# Designing an antibody against a Vibrionaceae periplasmic protein

Our target is a periplasmic protein from Vibrionaceae: MKKYLLIPILMLSFNAFAEVTKDDVNAMRKEVKAMTKEEVTAKHIELFEAVKADPSEKNCDAFGAFDKASLREKKIDLMDMEAQKRGYDVSMACL

Our starting binder is an antibody Fv: VH: QVQLVQSGAELKKPGSSVKVSCKASGYTFTKDRINWVKQAPGQGLEWIGRINAGSGTAHYNQDFKDKATLTVDKSTNTAYMELSSLRSEDTAVYYCARIDLGSNVDWGQGTLVTVSS VL: DIQMTQSPSTLSASVGDRVTITCKASENIDNYLSWYQQKPGKAPKLLIYGASILQTGVPSRFSGSGSGTDFTLTISSLQPDDFATYYCGQTYLNIWTFGQGTKVEVK

The two are predicted to dock like this:
């Protein structure tokens, strides 16, 4: 299991305007591709709870990049309505 | 209950500036963002930008980065949008909006800014 | 930049009609699409978010569908209160972009 892949990507997010860019999503896709769906779900919940506790730019951007990467890598089941709702709620709240 | 109350209508001359206020109540102001939206007469909605009321960090639609400046006053729970170098195309209703982590959108009542010679 | 295109621009309908409004994104926005209703002199009102989730207090005759680039708002049986302008809005990549609007007016 490549535990260090997620840490470097999150630390290397260099969006100067605190926005999630397409490059941020693409970099995160490389990390997510190596994860199982179970690992993705656990991380998705972890990052969502961080936004819920503190909707800072940092926490919003971390969730946003991970969620979009997870959807694009098909690591979130289409029938997982809880994961889908977490994504929508953050996309609106962090606007 | 959440309320966003905006300042009153403004009549301005070209070349001047205007500062629209948005006073928030009913939630923890410093834990959320305030978004600003323009609607010119008979036209659609156009996002101007947002400001994090806690950090004061603002992000702008590129079309507005040289037009609008967003600020907050934490002591009065008030967000401000200043429009500079006003021109006739800046005539619009301007809304502030807040969105919580439940996808509830709370809008101000709108502020009409009219730019006329 | 993501562009949102609504159709039609104007729609004439009668009470009881089924109304369908479409919104097309210039690139894949997953389900990060919301629908708003606006009446003259009023702020917009959120109807649907996440493409298909009905906001609390919105009548069940409103529904949303679609994902990716093609989205639809449907009013199953138009009521007098539903004559208004409707906007789609996307929030992909933390940028708020609206369609140009669809005015639903009495036939």
């Amino acid at each position: 299991m490549k535990k260090y892949l997620l840490i470097p990507i999150l630390m290397l997010s260099f969006n100067a305007f605190a926005e999630v860019t397409k490059d941020d999503v693409n970099a995160m896709r490389k990390e997510v591709k190596a994860m199982t769906k179970e690992e993705v779900t656990a991380k998705h919940i972890e990052l969502f709870e961080a936004v819920k506790a503190d909707p800072s730019e940092k926490n919003c951007d971390a969730f946003g990049a991970f969620d979009k990467a997870s959807l694009r890598e098909k690591k979130i089941d289409l029938m997982d309505m809880e994961a889908q709702k977490r994504g929508y709620d953050v996309s609106m709240a962090c606007l | 209950q959440v309320q966003l109350v905006q300042s009153g209508a403004e009549l301005k001359k070209p070349g001047s500036s205007v500062k629209v206020s948005c006073k928030a109540s009913g939630y923890t102001f410093t834990k959320d963002r305030i978004n600003w939206v323009k609607q010119a007469p008979g036209q659609g909605l156009e996002w101007i930008g947002r400001i994090n009321a806690g950090s004061g960090t603002a992000h702008y639609n590129q079309d507005f980065k040289d037009k609008a400046t967003l600020t907050v006053d934490k002591s009065t729970n008030t967000a401000y949008m200043e429009l500079s170098s006003l021109r006739s195309e800046d005539t619009a209703v301007y809304y502030c909006a807040r969105i919580d982590l439940g996808s509830n959108v709370d809008w101000g009542q709108g502020t009409l800014v009219t730019v006329s010679s | 930049d993501i562009q949102m295109t609504q159709s039609p621009s104007t729609l004439s309908a009668s009470v009881g009609d089924r109304v369908t409004i479409t919104c097309k994104a210039s690139e894949n926005i997953d389900n990060y699409l919301s629908w708003y209703q606006q009446k003259p002199g009023k702020a917009p009102k959120l109807l649907i978010y996440g493409a298909s989730i009905l906001q609390t207090g919105v009548p069940s005759r409103f529904s949303g569908s679609g994902s990716g680039t093609d989205f639809t708002l449907t009013i199953s049986s138009l009521q007098p209160d539903d004559f208004a302008t409707y906007y789609c809005g996307q929030t992909y990549l933390n940028i708020w972009t609206f369609g140009q609007g669809t005015k639903v007016e009495v036939k």

Numbering is sequential along each chain. H: and L: mark the binder's heavy and light chains, and bare residues belong to the target.

The site is largely helical, with a hydrophobic C-terminal stretch around M92 and L95 and charges at K22, E57, R72 and D89. Every structure we discuss is predicted, and every outcome is computed from those structures rather than measured.

## Trial 1: H:N35T

With H:N35T, the complex is predicted to form about as readily. The smaller threonine in CDR-H1 gives up packing against L95 but still hydrogen bonds to its backbone. The starting antibody remains our working design.

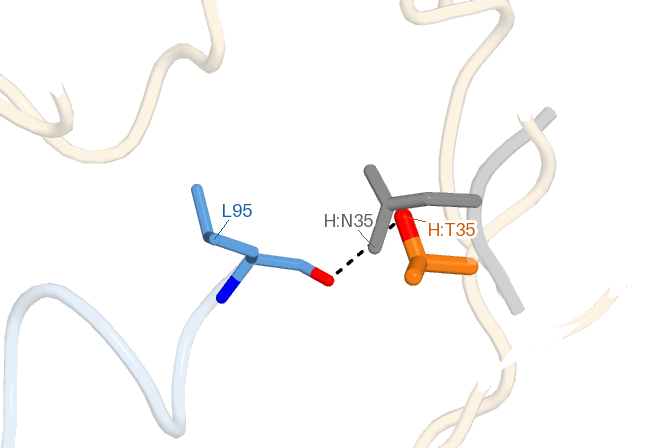
H:N35T beside L95, with the old side chain gray, the new one orange and the target blue. Throughout, dashed lines are the polar contacts of just the one model drawn; the text goes by what most predictions agree on, which may be fewer bonds.

## Trial 2: L:L93Y and L:I95Q

Make L:L93Y and L:I95Q, and predicted binding improves. In CDR-L3, tyrosine lies against V20, K22 and K68 just as leucine does, while glutamine only brushes E19 and L95. A broader ring may cover the lysines' hydrocarbon stems better, though we cannot separate the substitutions. Both enter the working design.

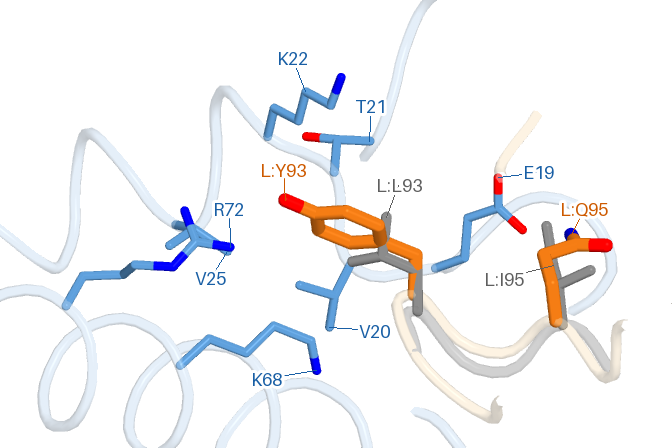
L:L93Y and L:I95Q near E19, V20, K22 and K68.

## Trial 3: L:Y92L and L:Y93F

If L:Y92L and L:Y93F go ahead, we expect the working design to remain the better binder. Leucine keeps K68 but loses the packing and hydrogen bond with R72. Phenylalanine keeps both lysines but loses V20. Either change could be responsible.

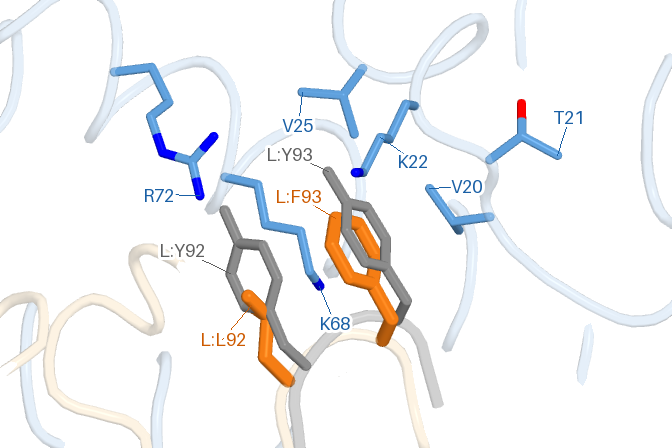
L:Y92L and L:Y93F with V20, K22, K68 and R72.

## Trial 4: H:D100M and L:Y93E

H:D100M with L:Y93E renders the binder far less potent in the prediction. Heavy position 100 hardly reaches A93 either way. Glutamate, however, leaves V20 and K22 and only grazes K68, suggesting that an opposite charge cannot replace packing against these lysines.

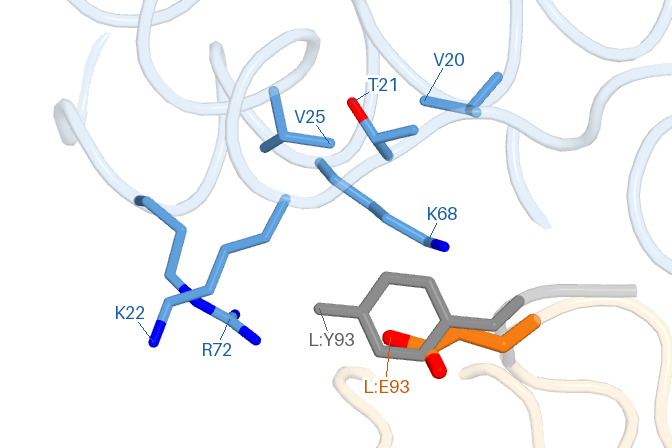
L:Y93E among V20, K22 and K68.

## Trial 5: H:R33Y

We assess H:R33Y, and the modelled binder underperforms the working design. Tyrosine rests against P55, E57 and C94 and hydrogen bonds to the backbones of the first two. But arginine's salt bridge to E57 disappears, as does the one from H:R50, and leaving that acid unpaired plausibly costs binding.

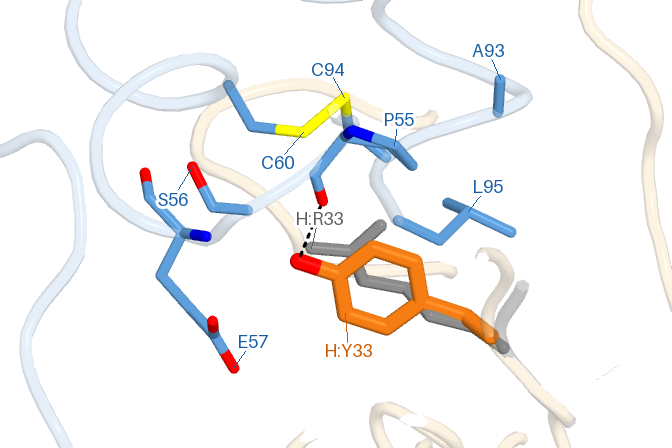
H:R33Y beside P55, E57 and C94.

## Trial 6: L:N94L

With L:N94L, the complex is expected to form less readily. Asparagine sits against E19, whereas leucine meets S91 and C94. Elsewhere, the H:R50 salt bridge to E57 and the L:N28 backbone hydrogen bond to R72 disappear. A hydrophobic residue may seat CDR-L3 less well.

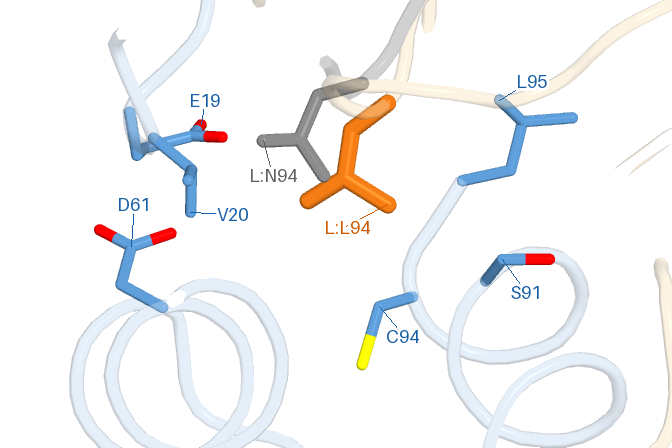
L:N94L with E19, S91 and C94.

## Trial 7: H:A58Y and H:H59Y

Make H:A58Y and H:H59Y, and predicted binding is essentially untouched. Before and after, these CDR-H2 positions only skim A16 or E19, so the new rings apparently find little to hold. We keep neither.

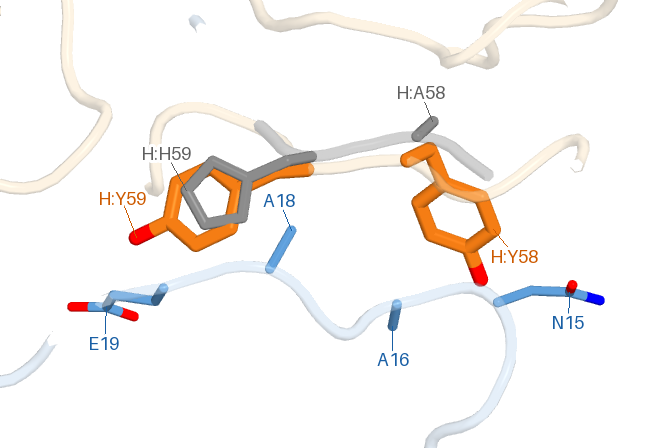
H:A58Y and H:H59Y near A16 and E19.

## Trial 8: H:S103G and L:S34R

If H:S103G and L:S34R go ahead, the working design stays the better predicted binder. Arginine reaches M92 and the Y88 backbone, but glycine removes the CDR-H3 hydrogen bond to D89. The cost could come from that loss or from placing a bulky charge beside methionine.

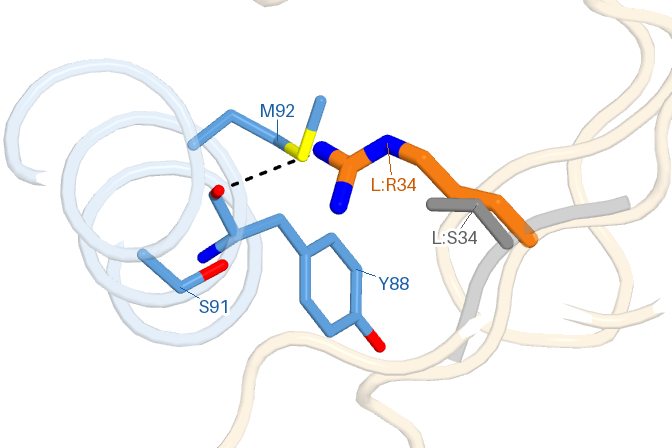
L:S34R beside Y88, S91 and M92.

## Trial 9: H:T57P and L:Y92A

H:T57P with L:Y92A leaves modelled potency about equal, so the working design stands. Proline gains contact with E57. Alanine loses R72 and nearly loses K68, but L:Y93 picks up a hydrogen bond to R72, which may compensate.

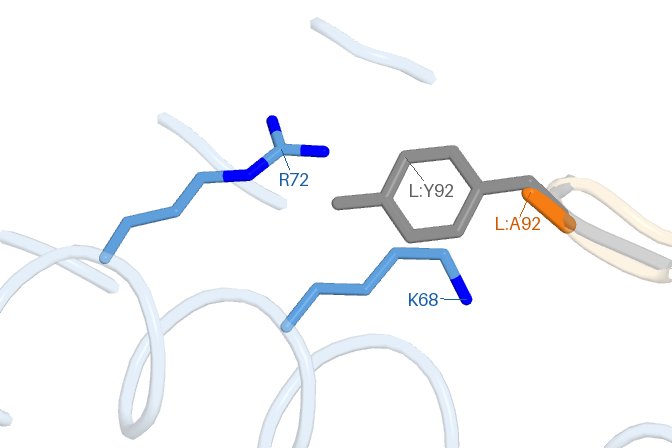
L:Y92A with K68 and R72.

## Trial 10: H:A58N, L:E27Y and L:T91Y

We assess H:A58N, L:E27Y and L:T91Y, and predicted binding resembles the working design's. H:N58 makes no lasting contact, and L:Y27 trades a salt bridge with K22 for packing. L:Y91 loses the S91 hydrogen bond but still meets S91, M92 and L95, which may suffice. None is retained.

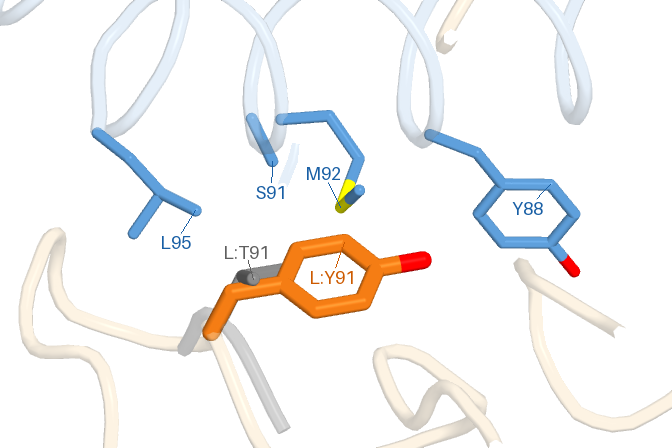
L:T91Y among S91, M92 and L95.

## Trial 11: H:V105I, L:Y93W and L:N94V

With H:V105I, L:Y93W and L:N94V, the complex is predicted to form less readily. Isoleucine gains M92 and tryptophan adds T21 and V25, while valine withdraws from E19. The extra packing does not carry the set. Replacing L:N94 is again a suspect, though it is not isolated here.

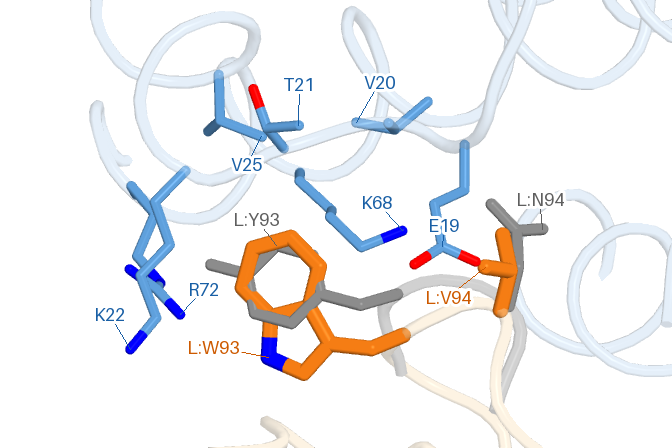
L:Y93W and L:N94V near E19, T21, K22 and V25.

## Trial 12: H:D32P, L:N31R and L:S34R

Make H:D32P, L:N31R and L:S34R, and predicted binding is severely compromised. L:R31 exchanges a hydrogen bond to Q84 for one to Y88, a D67 salt bridge and added packing. L:R34 meets M92, proline makes no lasting contact, and H:S103 loses D89. These contacts hardly explain so large a drop, though crowding or loop strain might.

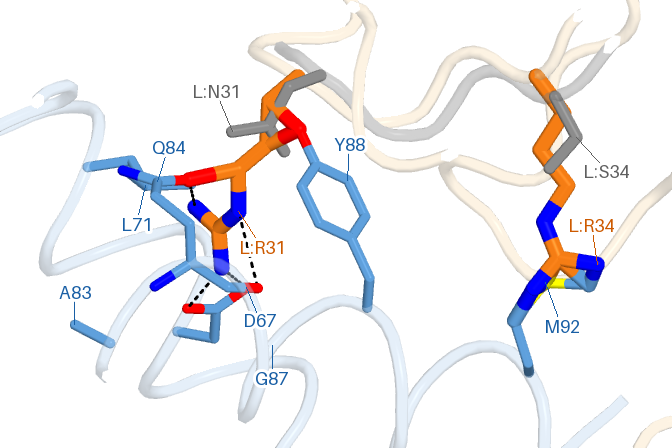
L:N31R and L:S34R with D67, Q84, Y88 and M92.

## Trial 13: L:N31G

If L:N31G goes ahead, we expect the working design to be outperformed. Glycine gives up the Q84 hydrogen bond and scarcely reaches Y88, while L:L46 gains contact with M92. The contacts offer no clear explanation, but glycine may let CDR-L1 settle more comfortably. We carry it forward.

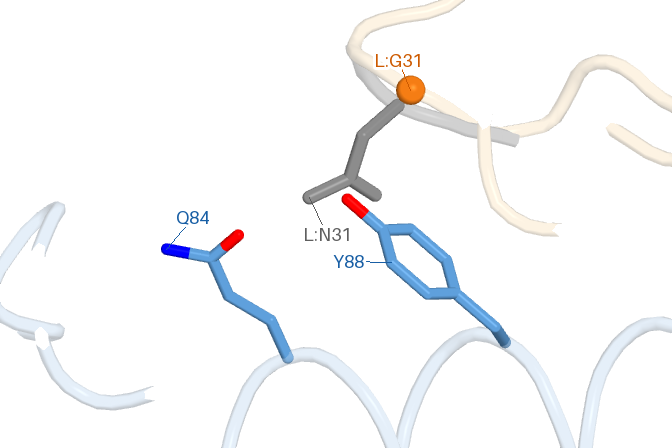
L:N31G near Q84 and Y88.

## Trial 14: H:I99L, L:D30W and L:Q95F

H:I99L, L:D30W and L:Q95F leave the binder about equally potent in the prediction. Leucine keeps M92 and L95 but loses A93. Tryptophan trades the R72 salt bridge for contact with L78, and phenylalanine loses the E19 hydrogen bond. New polar contacts from H:R50 may offset these losses. The working design stands.

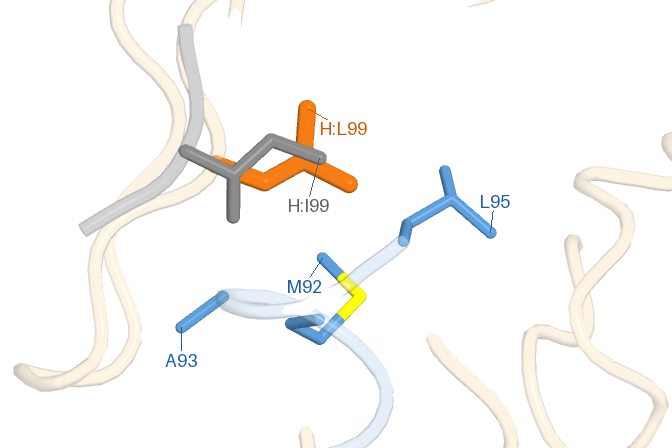
H:I99L beside M92, A93 and L95.

## Trial 15: H:R33F, H:N35T and H:G102D

We assess H:R33F, H:N35T and H:G102D, and the modelled binder outperforms the working design. Phenylalanine drops arginine's polar contacts and lies against P55, C60 and C94, while H:R50 takes over the E57 salt bridge. That handover, absent with H:R33Y, may be what makes a ring acceptable here.

Threonine keeps the L95 backbone hydrogen bond, and aspartate sits near D89, where like charges should repel. We adopt all three without crediting any one.

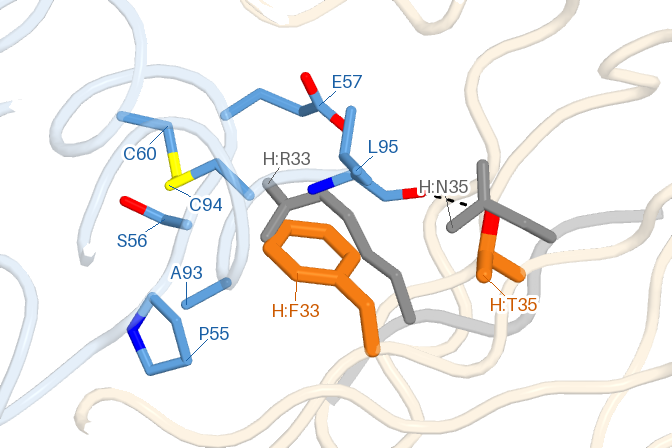
H:R33F and H:N35T with P55, E57, C60, C94 and L95.

## Trial 16: H:L101Y

With H:L101Y, the complex is expected to form about as readily. Tyrosine keeps K52 but exchanges F48 and V90 for V51 and A93, apparently an even trade of hydrophobic contacts. Leucine stays.

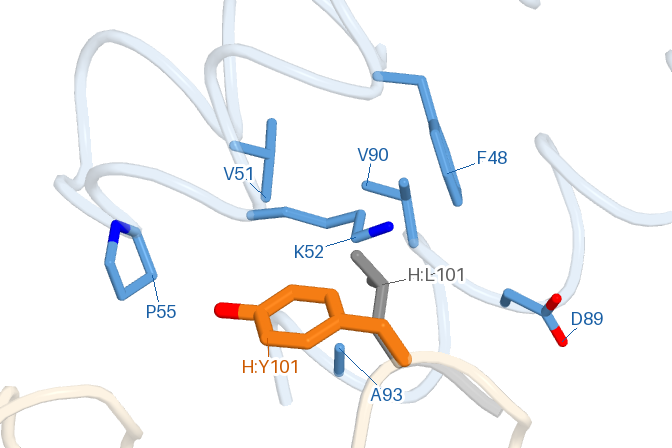
H:L101Y among F48, V51, K52, V90 and A93.

## Trial 17: H:S103H

Make H:S103H, and predicted binding is much the same. Histidine preserves serine's hydrogen bond to D89 and its contact with M92, so either polar side chain seems adequate. We keep serine.

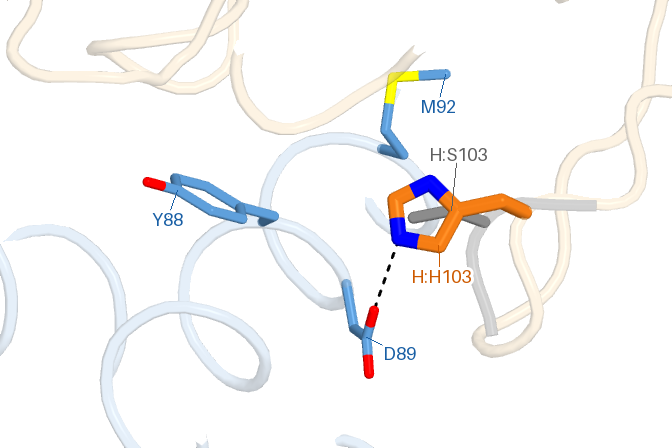
H:S103H beside Y88, D89 and M92.

## The final design

The best design comes from trial 15, and its predicted binding is far better than the start's, with a confidently modelled interface. It carries H:R33F, H:N35T, H:G102D, L:N31G, L:L93Y and L:I95Q.

Here is its sequence: VH: QVQLVQSGAELKKPGSSVKVSCKASGYTFTKDFITWVKQAPGQGLEWIGRINAGSGTAHYNQDFKDKATLTVDKSTNTAYMELSSLRSEDTAVYYCARIDLDSNVDWGQGTLVTVSS VL: DIQMTQSPSTLSASVGDRVTITCKASENIDGYLSWYQQKPGKAPKLLIYGASILQTGVPSRFSGSGSGTDFTLTISSLQPDDFATYYCGQTYYNQWTFGQGTKVEVK

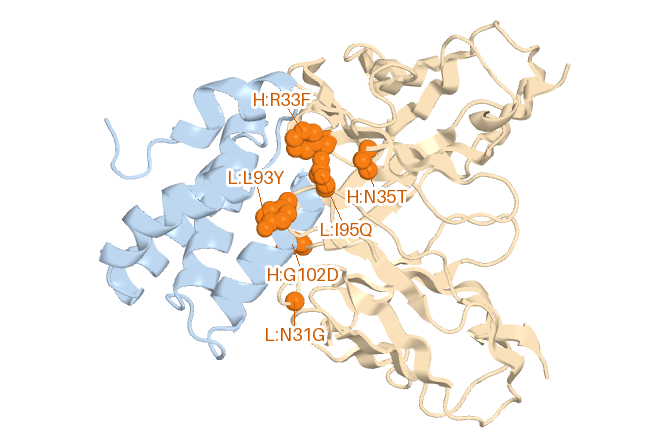
The final complex, with the target pale blue, the binder pale orange and the substituted side chains as orange spheres.

## What this target wants

The predictions favor hydrophobic cover around the target's C-terminal stretch: H:I99 and L:W96 on L95, leucine or tyrosine at heavy 101, and H:F33 against P55 and the cysteines, accompanied by H:R50 pairing with E57. Polar partners surround this packing, with asparagine or threonine at heavy 35 for the L95 backbone, serine or histidine at heavy 103 for D89, and L:Y32 for D67.

In the light chain, they favor glycine at 31, the only gain traced to a single substitution. They also favor tyrosine at 93 against V20 and K22, alongside polar L:N94 and L:Q95.

They argue against hydrophobic replacements for L:N94 and against tyrosine alone at heavy 33. Arginine at light 34 and replacements for L:Y93, especially glutamate, also look unfavorable, although that evidence comes from combined substitutions. At this site, adding contacts does not by itself improve predicted binding.